# Fitting a helical minibinder to a TCA17-like protein

How do two helices cover a surface where greasy and charged side chains sit side by side? This site on a TCA17-like protein from Saccharomycetaceae mixes leucines, a valine and an isoleucine with asparagines, a lysine and several acids. Covering the hydrocarbon is favorable, but any polar group buried along with it needs a partner to replace the water it loses.

Target sequence: MSLVPCFVSLIDELDKPILIYVPNETENELNDVLKYNVLSNISLDYFESPLITWTSLDTKPLLKSIFQLEGVSVFGMLIKQTGLKIVIGFAQNTLNGGDDELKEIDQIFESVRKIYVRVKCNPLIANGDEISTVESLERKFDELFTSTEVEL

Starting binder, 64 residues: SRLEEIIRRALEQFFRFKRELLEKWRRARSEEERRLYERIIERLARAYARYIEEVLREARRAAQ

Backbone model:
């Protein structure tokens, strides 16, 4: 049973949201989507905080548990070379506190990072084409986090 | 009404967030940590205010 986030947020170097992805594309209530947008938004203050070290001495990005609010545990990663911020939330009732949990979360972050790089490096997507970028990201995140029902 | 329910749920969610952040603020061990939670609370308030304004705007548009 794979761990599935309740949201994945990608934020650019100018703190502009690229995408907030919610894996259950089904019926989240309106206030649930609001909650995830708010959690992503407040994480920006943590990226700016001197209280958190975001890179190791060799400049490798560090996975950080940054806060828990409203039943969601929020983790973050800063890719300093590009300024990309990755914010991923997990419902606390899906986390068991086991030793392998951070490995699973780290694997999810690496998968998200790889997907982002593949989409940004896709020569068929014009630079600055935000709509195509978001559509491609959503499609790849659906493949990663949800069952695919029908090939189109 | 449906509009009133949407706004009520948003305000309840906002106050739950704020209560948790005030607890963190009260337990903070440094002025820097206190300022962090103060900024987060300000950001929280702005986000919910914008959301409620958008809900009201959409309700007016649908009534036309």
């Amino acid at each position: 049973m794979s761990l599935v986030p309740c949201f994945v947020s990608l934020i650019d170097e100018l703190d502009k949201p690229i995408l907030i992805y919610v894996p259950n594309e089904t019926e989240n209530e309106l206030n649930d989507v609001l909650k995830y947008n708010v959690l992503s938004n407040i994480s920006l203050d943590y990226f700016e905080s001197p209280l958190i070290t975001w890179t190791s001495l060799d400049t490798k990005p560090l996975l950080k548990s940054i806060f828990q609010l409203e039943g969601v545990s929020v983790f973050g990663m800063l890719i300093k070379q590009t300024g990309l911020k990755i914010v991923i939330g997990f419902a606390q009732n899906t986390l068991n506190g086991g030793d392998d949990e951070l490995k699973e979360i780290d694997q999810i972050f690496e998968s998200v990072r790889k997907i982002y790089v593949r989409v940004k490096c896709n020569p068929l997507i014009a630079n600055g084409d935000e709509i195509s970028t978001v559509e491609s990201l959503e499609r790849k995140f659906d493949e990663l986090f949800t069952s695919t029902e029908v090939e189109l | 009404s449906r509009l009133e329910e949407i706004i009520r749920r948003a305000l309840e969610q906002f106050f739950r967030f704020k209560r948790e952040l005030l607890e963190k603020w009260r337990r903070a061990r440094s002025e820097e940590e206190r300022r962090l939670y103060e900024r987060i609370i300000e950001r929280l308030a702005r986000a919910y205010a914008r959301y409620i304004e958008e809900v009201l705007r959409e309700a007016r548009r649908a009534a036309q």

All structures here, and every gain, loss or tie, are computational estimates rather than measurements. Each round edited the best design so far, called the reference, and was compared with it.

## Round 1: R9E

The predicted outcome of R9E was no real change in binding. In the binder's first helix, R9 had formed a salt bridge with target E29 and rested against target N31. Glutamate gave up the bridge but hydrogen-bonded to N31, perhaps an even trade. The starting design remained the reference.

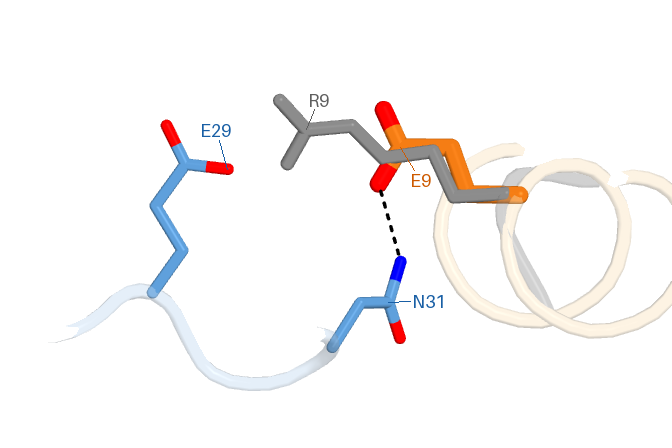
R9E beside target E29 and N31, with the old side chain gray, the new one orange and target residues blue. Throughout, dashed lines are the polar contacts of just the one model drawn; some don't hold up in repeat predictions, and the text doesn't count them.

## Round 2: R16E

Were the binder to take on R16E, the expected result would be a loss of binding. R16, also in the first helix, had formed a salt bridge with target E70. Glutamate still touched E70, but now put like charges together, which probably explained the loss. R16 stayed.

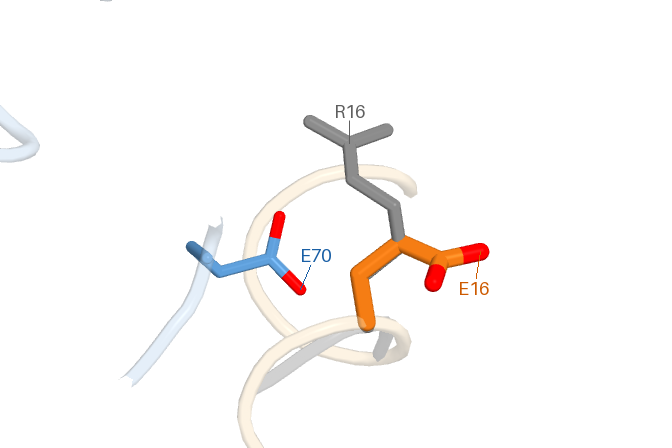
R16E next to target E70.

## Round 3: A10N

A10N yielded a binder predicted to grip the target far less firmly than the reference. First-helix A10 had only grazed target N31 and L34, and with asparagine there, no reliable binding arrangement emerged. The spot may have been too cramped for a larger, polar group. The edit was dropped.

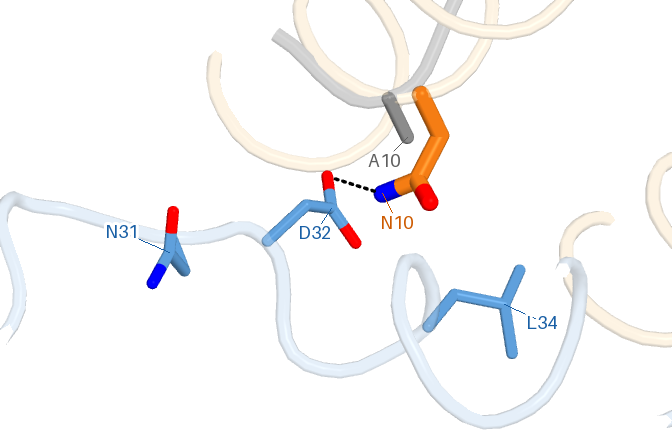
A10N near target N31, D32 and L34.

## Round 4: Q13E

When Q13E was modeled, the complex was greatly destabilized. Binder Q13 had hydrogen-bonded to the backbone of target N31 and leaned on target K35, whereas the variant could not be placed with confidence. Glutamate has nearly the same shape but lacks the amide's hydrogen-bond donor, a plausible cause. Q13 was kept.

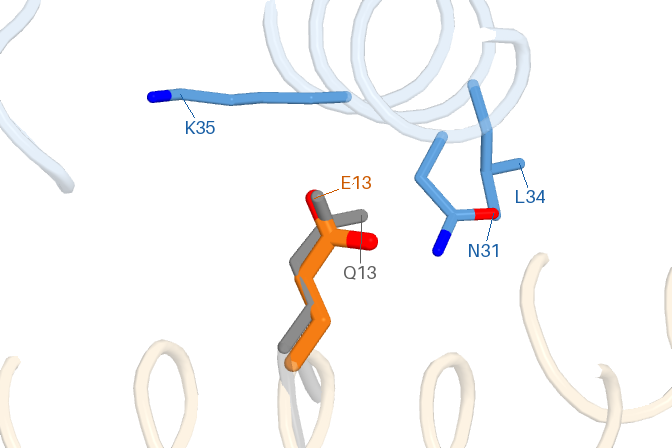
Q13E with target N31, L34 and K35.

## Round 5: E20W

With E20W built in, the target was predicted to find the binder a far looser partner. Binder E20 had lain against target L69 and hydrogen-bonded to the backbone of target E70, despite that residue's like charge. Tryptophan left the binding geometry uncertain. Losing the backbone bond, along with the added bulk, may have outweighed any relief from repulsion. E20 stayed.

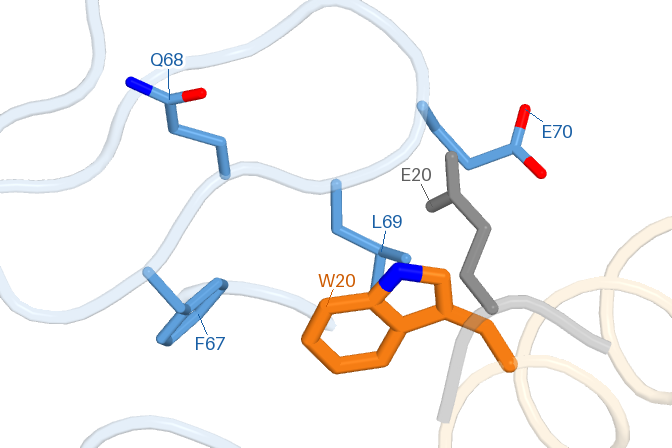
E20W alongside target F67, Q68, L69 and E70.

## Round 6: L36K

The computed outcome of L36K was a large loss of binding. In the binder's second helix, L36 had nestled against target D45 and Y46. Lysine might have paired with the aspartate, but no convincing complex formed, suggesting that this spot called for nonpolar contact. The edit was discarded.

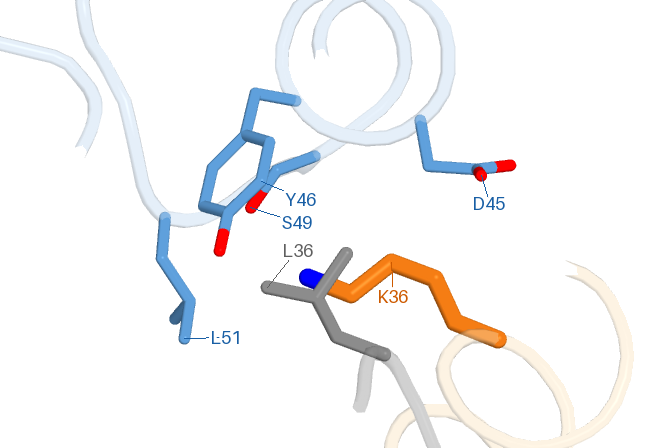
L36K near target D45, Y46, S49 and L51.

## Round 7: E20I/L44M

Adopting E20I/L44M was predicted to bring a large loss of binding. Isoleucine could not make E20's hydrogen bond to the target backbone, while second-helix L44 had only brushed target V38. The variant had no dependable placement. The result echoed E20W, though neither edit could be blamed alone, and both were dropped.

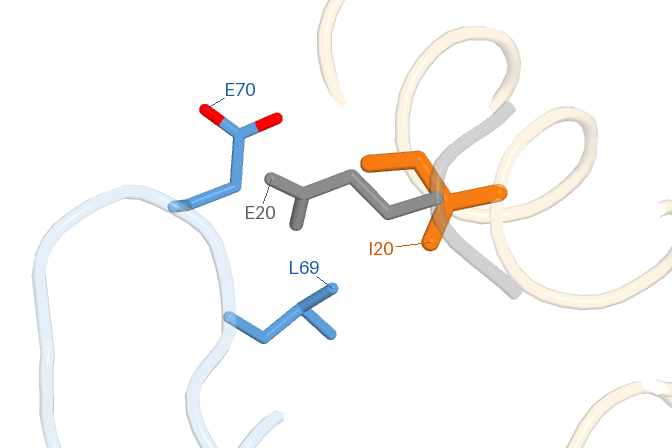
E20I with target L69 and E70.

## Round 8: L21I

L21I gave a binder expected to hold the target about as firmly as the reference. Both side chains touched target L69 from the first helix, so this contact apparently tolerated a change in branching. L21 was retained.

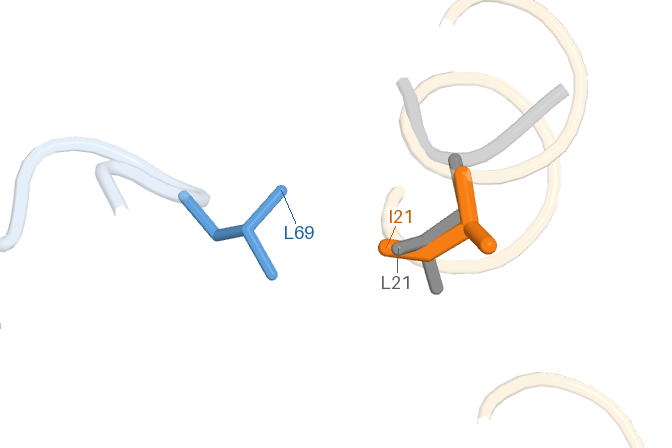
L21I beside target L69.

## Round 9: Q13D

Modeling Q13D left the complex much less stable, with no trustworthy arrangement of the two chains. Like glutamate, aspartate could not donate a hydrogen bond to the backbone of target N31, and it was shorter as well. Both results pointed to the value of the neutral amide, even with positive target K35 nearby. Q13 stayed.

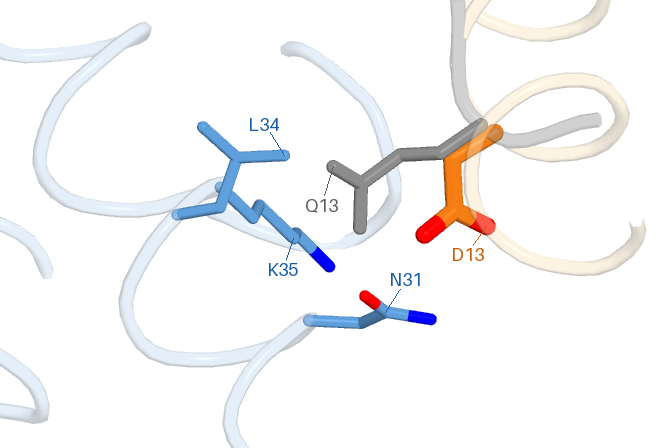
Q13D with target N31, L34 and K35.

## Round 10: I6T

With I6T, the binder was predicted to be an essentially unchanged partner. I6, early in the first helix, had touched target L30, while threonine made no lasting contact. That hydrophobic contact at the edge of the site seemed to add little. The reference stood.

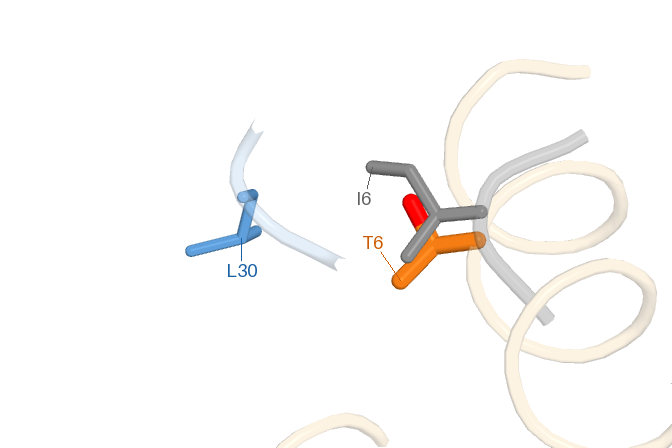
I6T near target L30.

## Round 11: I40L

The predicted outcome of I40L was a large loss of binding. Second-helix I40 had fitted against target I42, D45 and Y46, but the leucine variant found no well-defined placement. The two residues have the same size and similar greasiness, so shape was the likely issue: isoleucine branches at the beta carbon, leucine one carbon farther out. The edit was rejected.

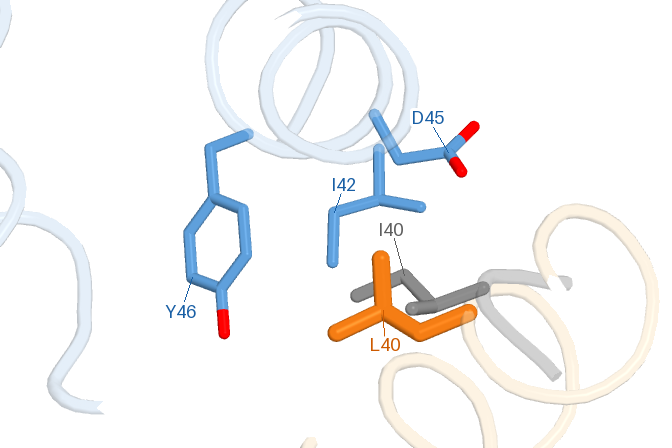
I40L with target I42, D45 and Y46.

## Round 12: F17M

Taking on F17M was predicted to improve binding. From the first helix, F17 had reached target K35, V38, L39, L69 and E70, of which methionine kept K35, L69 and E70. A flexible chain may have settled more easily than a rigid ring, though the contacts alone did not explain the gain. This design became the reference.

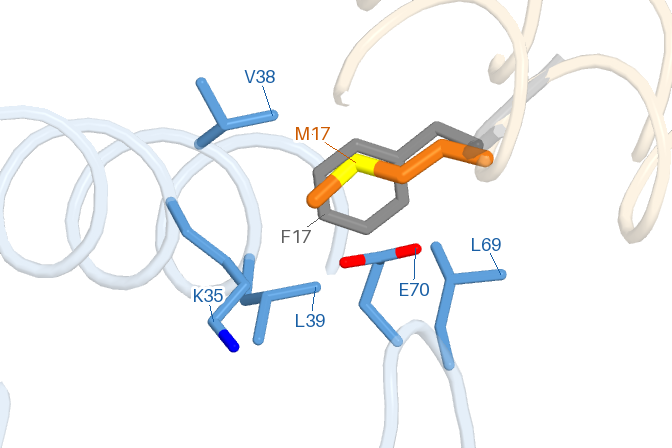
F17M among target K35, V38, L39, L69 and E70.

## Round 13: A47M

A47M produced a binder computed to grip more firmly than the reference. Second-helix A47 had scarcely reached target V38, whereas methionine lay against both V38 and N41, probably filling spare room. Elsewhere, binder E32 lost contact with target P50, and binder R43 with target I42. A47M joined F17M in the reference.

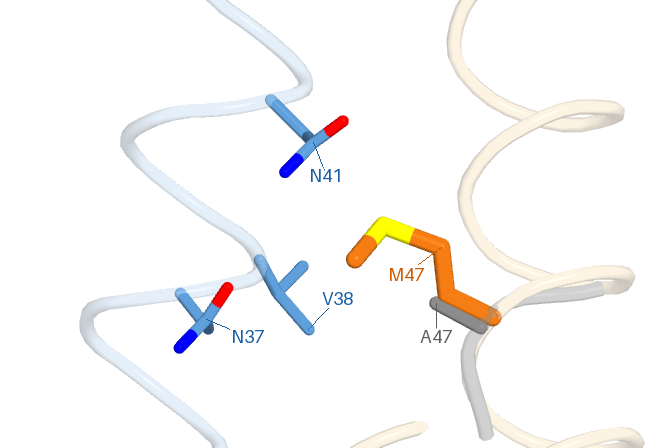
A47M beside target N37, V38 and N41.

## Round 14: R9E

When R9E was modeled on the updated reference, the complex was essentially unaffected. By then, binder R9 only skimmed target N31. Glutamate again hydrogen-bonded to it, and binder E32 picked up a contact with target L51, but neither brought a clear benefit. R9 stayed.

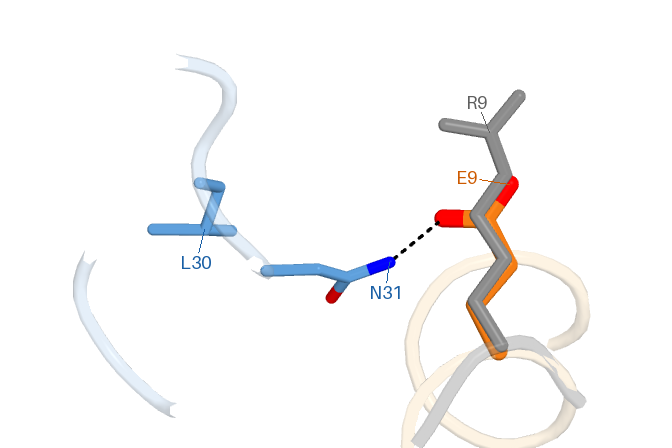
R9E near target L30 and N31.

## Round 15: E33R/R43Q

With E33R/R43Q in its second helix, the binder was predicted to be a far looser partner. Position 33 touched target L51 before and after, and binder E32 gained that contact too. Glutamine at 43 hydrogen-bonded to target N41 but gave up arginine's salt bridge with target D45. The missing bridge was a plausible cause, though the charge reversal at 33 could also have contributed. Neither edit was kept.

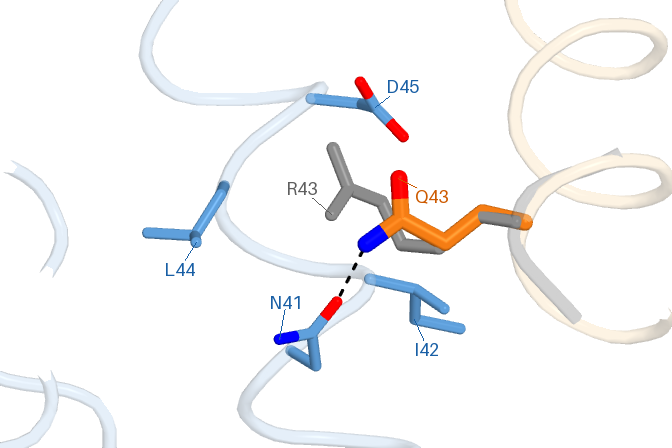
R43Q with target N41, I42, L44 and D45.

## Round 16: I40V/L44A

The computed outcome of I40V/L44A was a gain in binding. Valine kept isoleucine's beta branch and its contacts with target I42, D45 and Y46. Alanine, like the leucine before it, only brushed target V38 and I42.

Binder R43 now lay against target I42 and D45, and binder E32 reached target L51, while M17 lost target K35 and L69. The smaller side chains may have let the second helix seat better, but neither edit was tested alone. Both entered the reference.

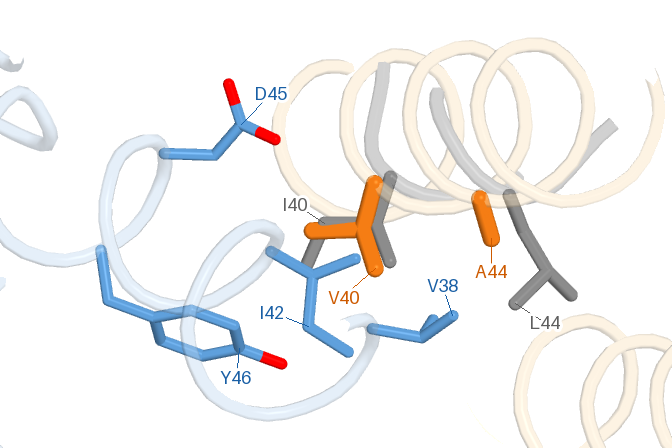
I40V/L44A with target V38, I42, D45 and Y46.

## Round 17: E32Y

Were the binder to adopt E32Y, predicted binding would weaken. Second-helix E32 had touched P50 and L51 in a target loop. Tyrosine added target S49, and binder M17 regained target L69. However, binder E33 slipped off target L51, V40 left Y46, and R43 packed less closely with D45. The ring may have gained its contact by displacing the helix. E32 stayed.

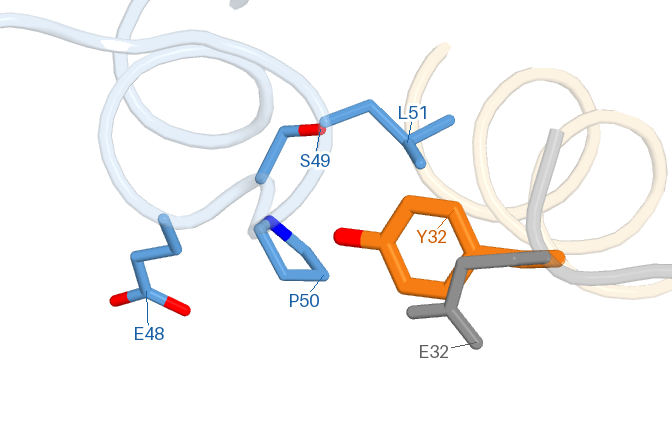
E32Y beside target E48, S49, P50 and L51.

## What this target wants from a binder

The best design carried F17M/I40V/L44A/A47M. It was predicted to bind far better than the starting design, with a confidently modeled interface.

Final sequence: SRLEEIIRRALEQFFRMKRELLEKWRRARSEEERRLYERVIERAARMYARYIEEVLREARRAAQ

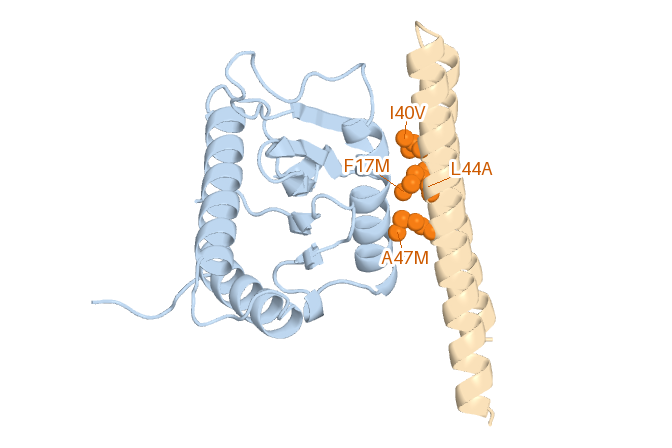
The final complex, with the target pale blue, the binder pale orange and side chains that differ from the start as orange spheres.

On the binder's first helix, the predictions favored a small residue at 10, a neutral amide at 13 for the backbone of target N31, and a positive charge at 16 for target E70. They preferred methionine to phenylalanine at 17 and supported keeping E20 for its bond to the target backbone. Leucine or isoleucine served at 21, while positions 6 and 9 tolerated the edits tried.

On the second helix, they favored leucine at 36 and a beta-branched side chain at 40 against target D45 and Y46, with V40 and A44 supported only as a pair. Methionine at 47 covered target V38 and N41. The favored design also kept R43 for target D45, and E32 and E33 along the target loop at L51. Binder Y48 and Y51 rested on target L34 but were never varied.

The predictions argued against acids at 13 or 16, asparagine at 10, tryptophan at 20, tyrosine at 32, lysine at 36 and leucine at 40, as well as the pairs E20I/L44M and E33R/R43Q. Overall, they favored preserving the central polar contacts and adjusting the shape of the nonpolar side chains around them.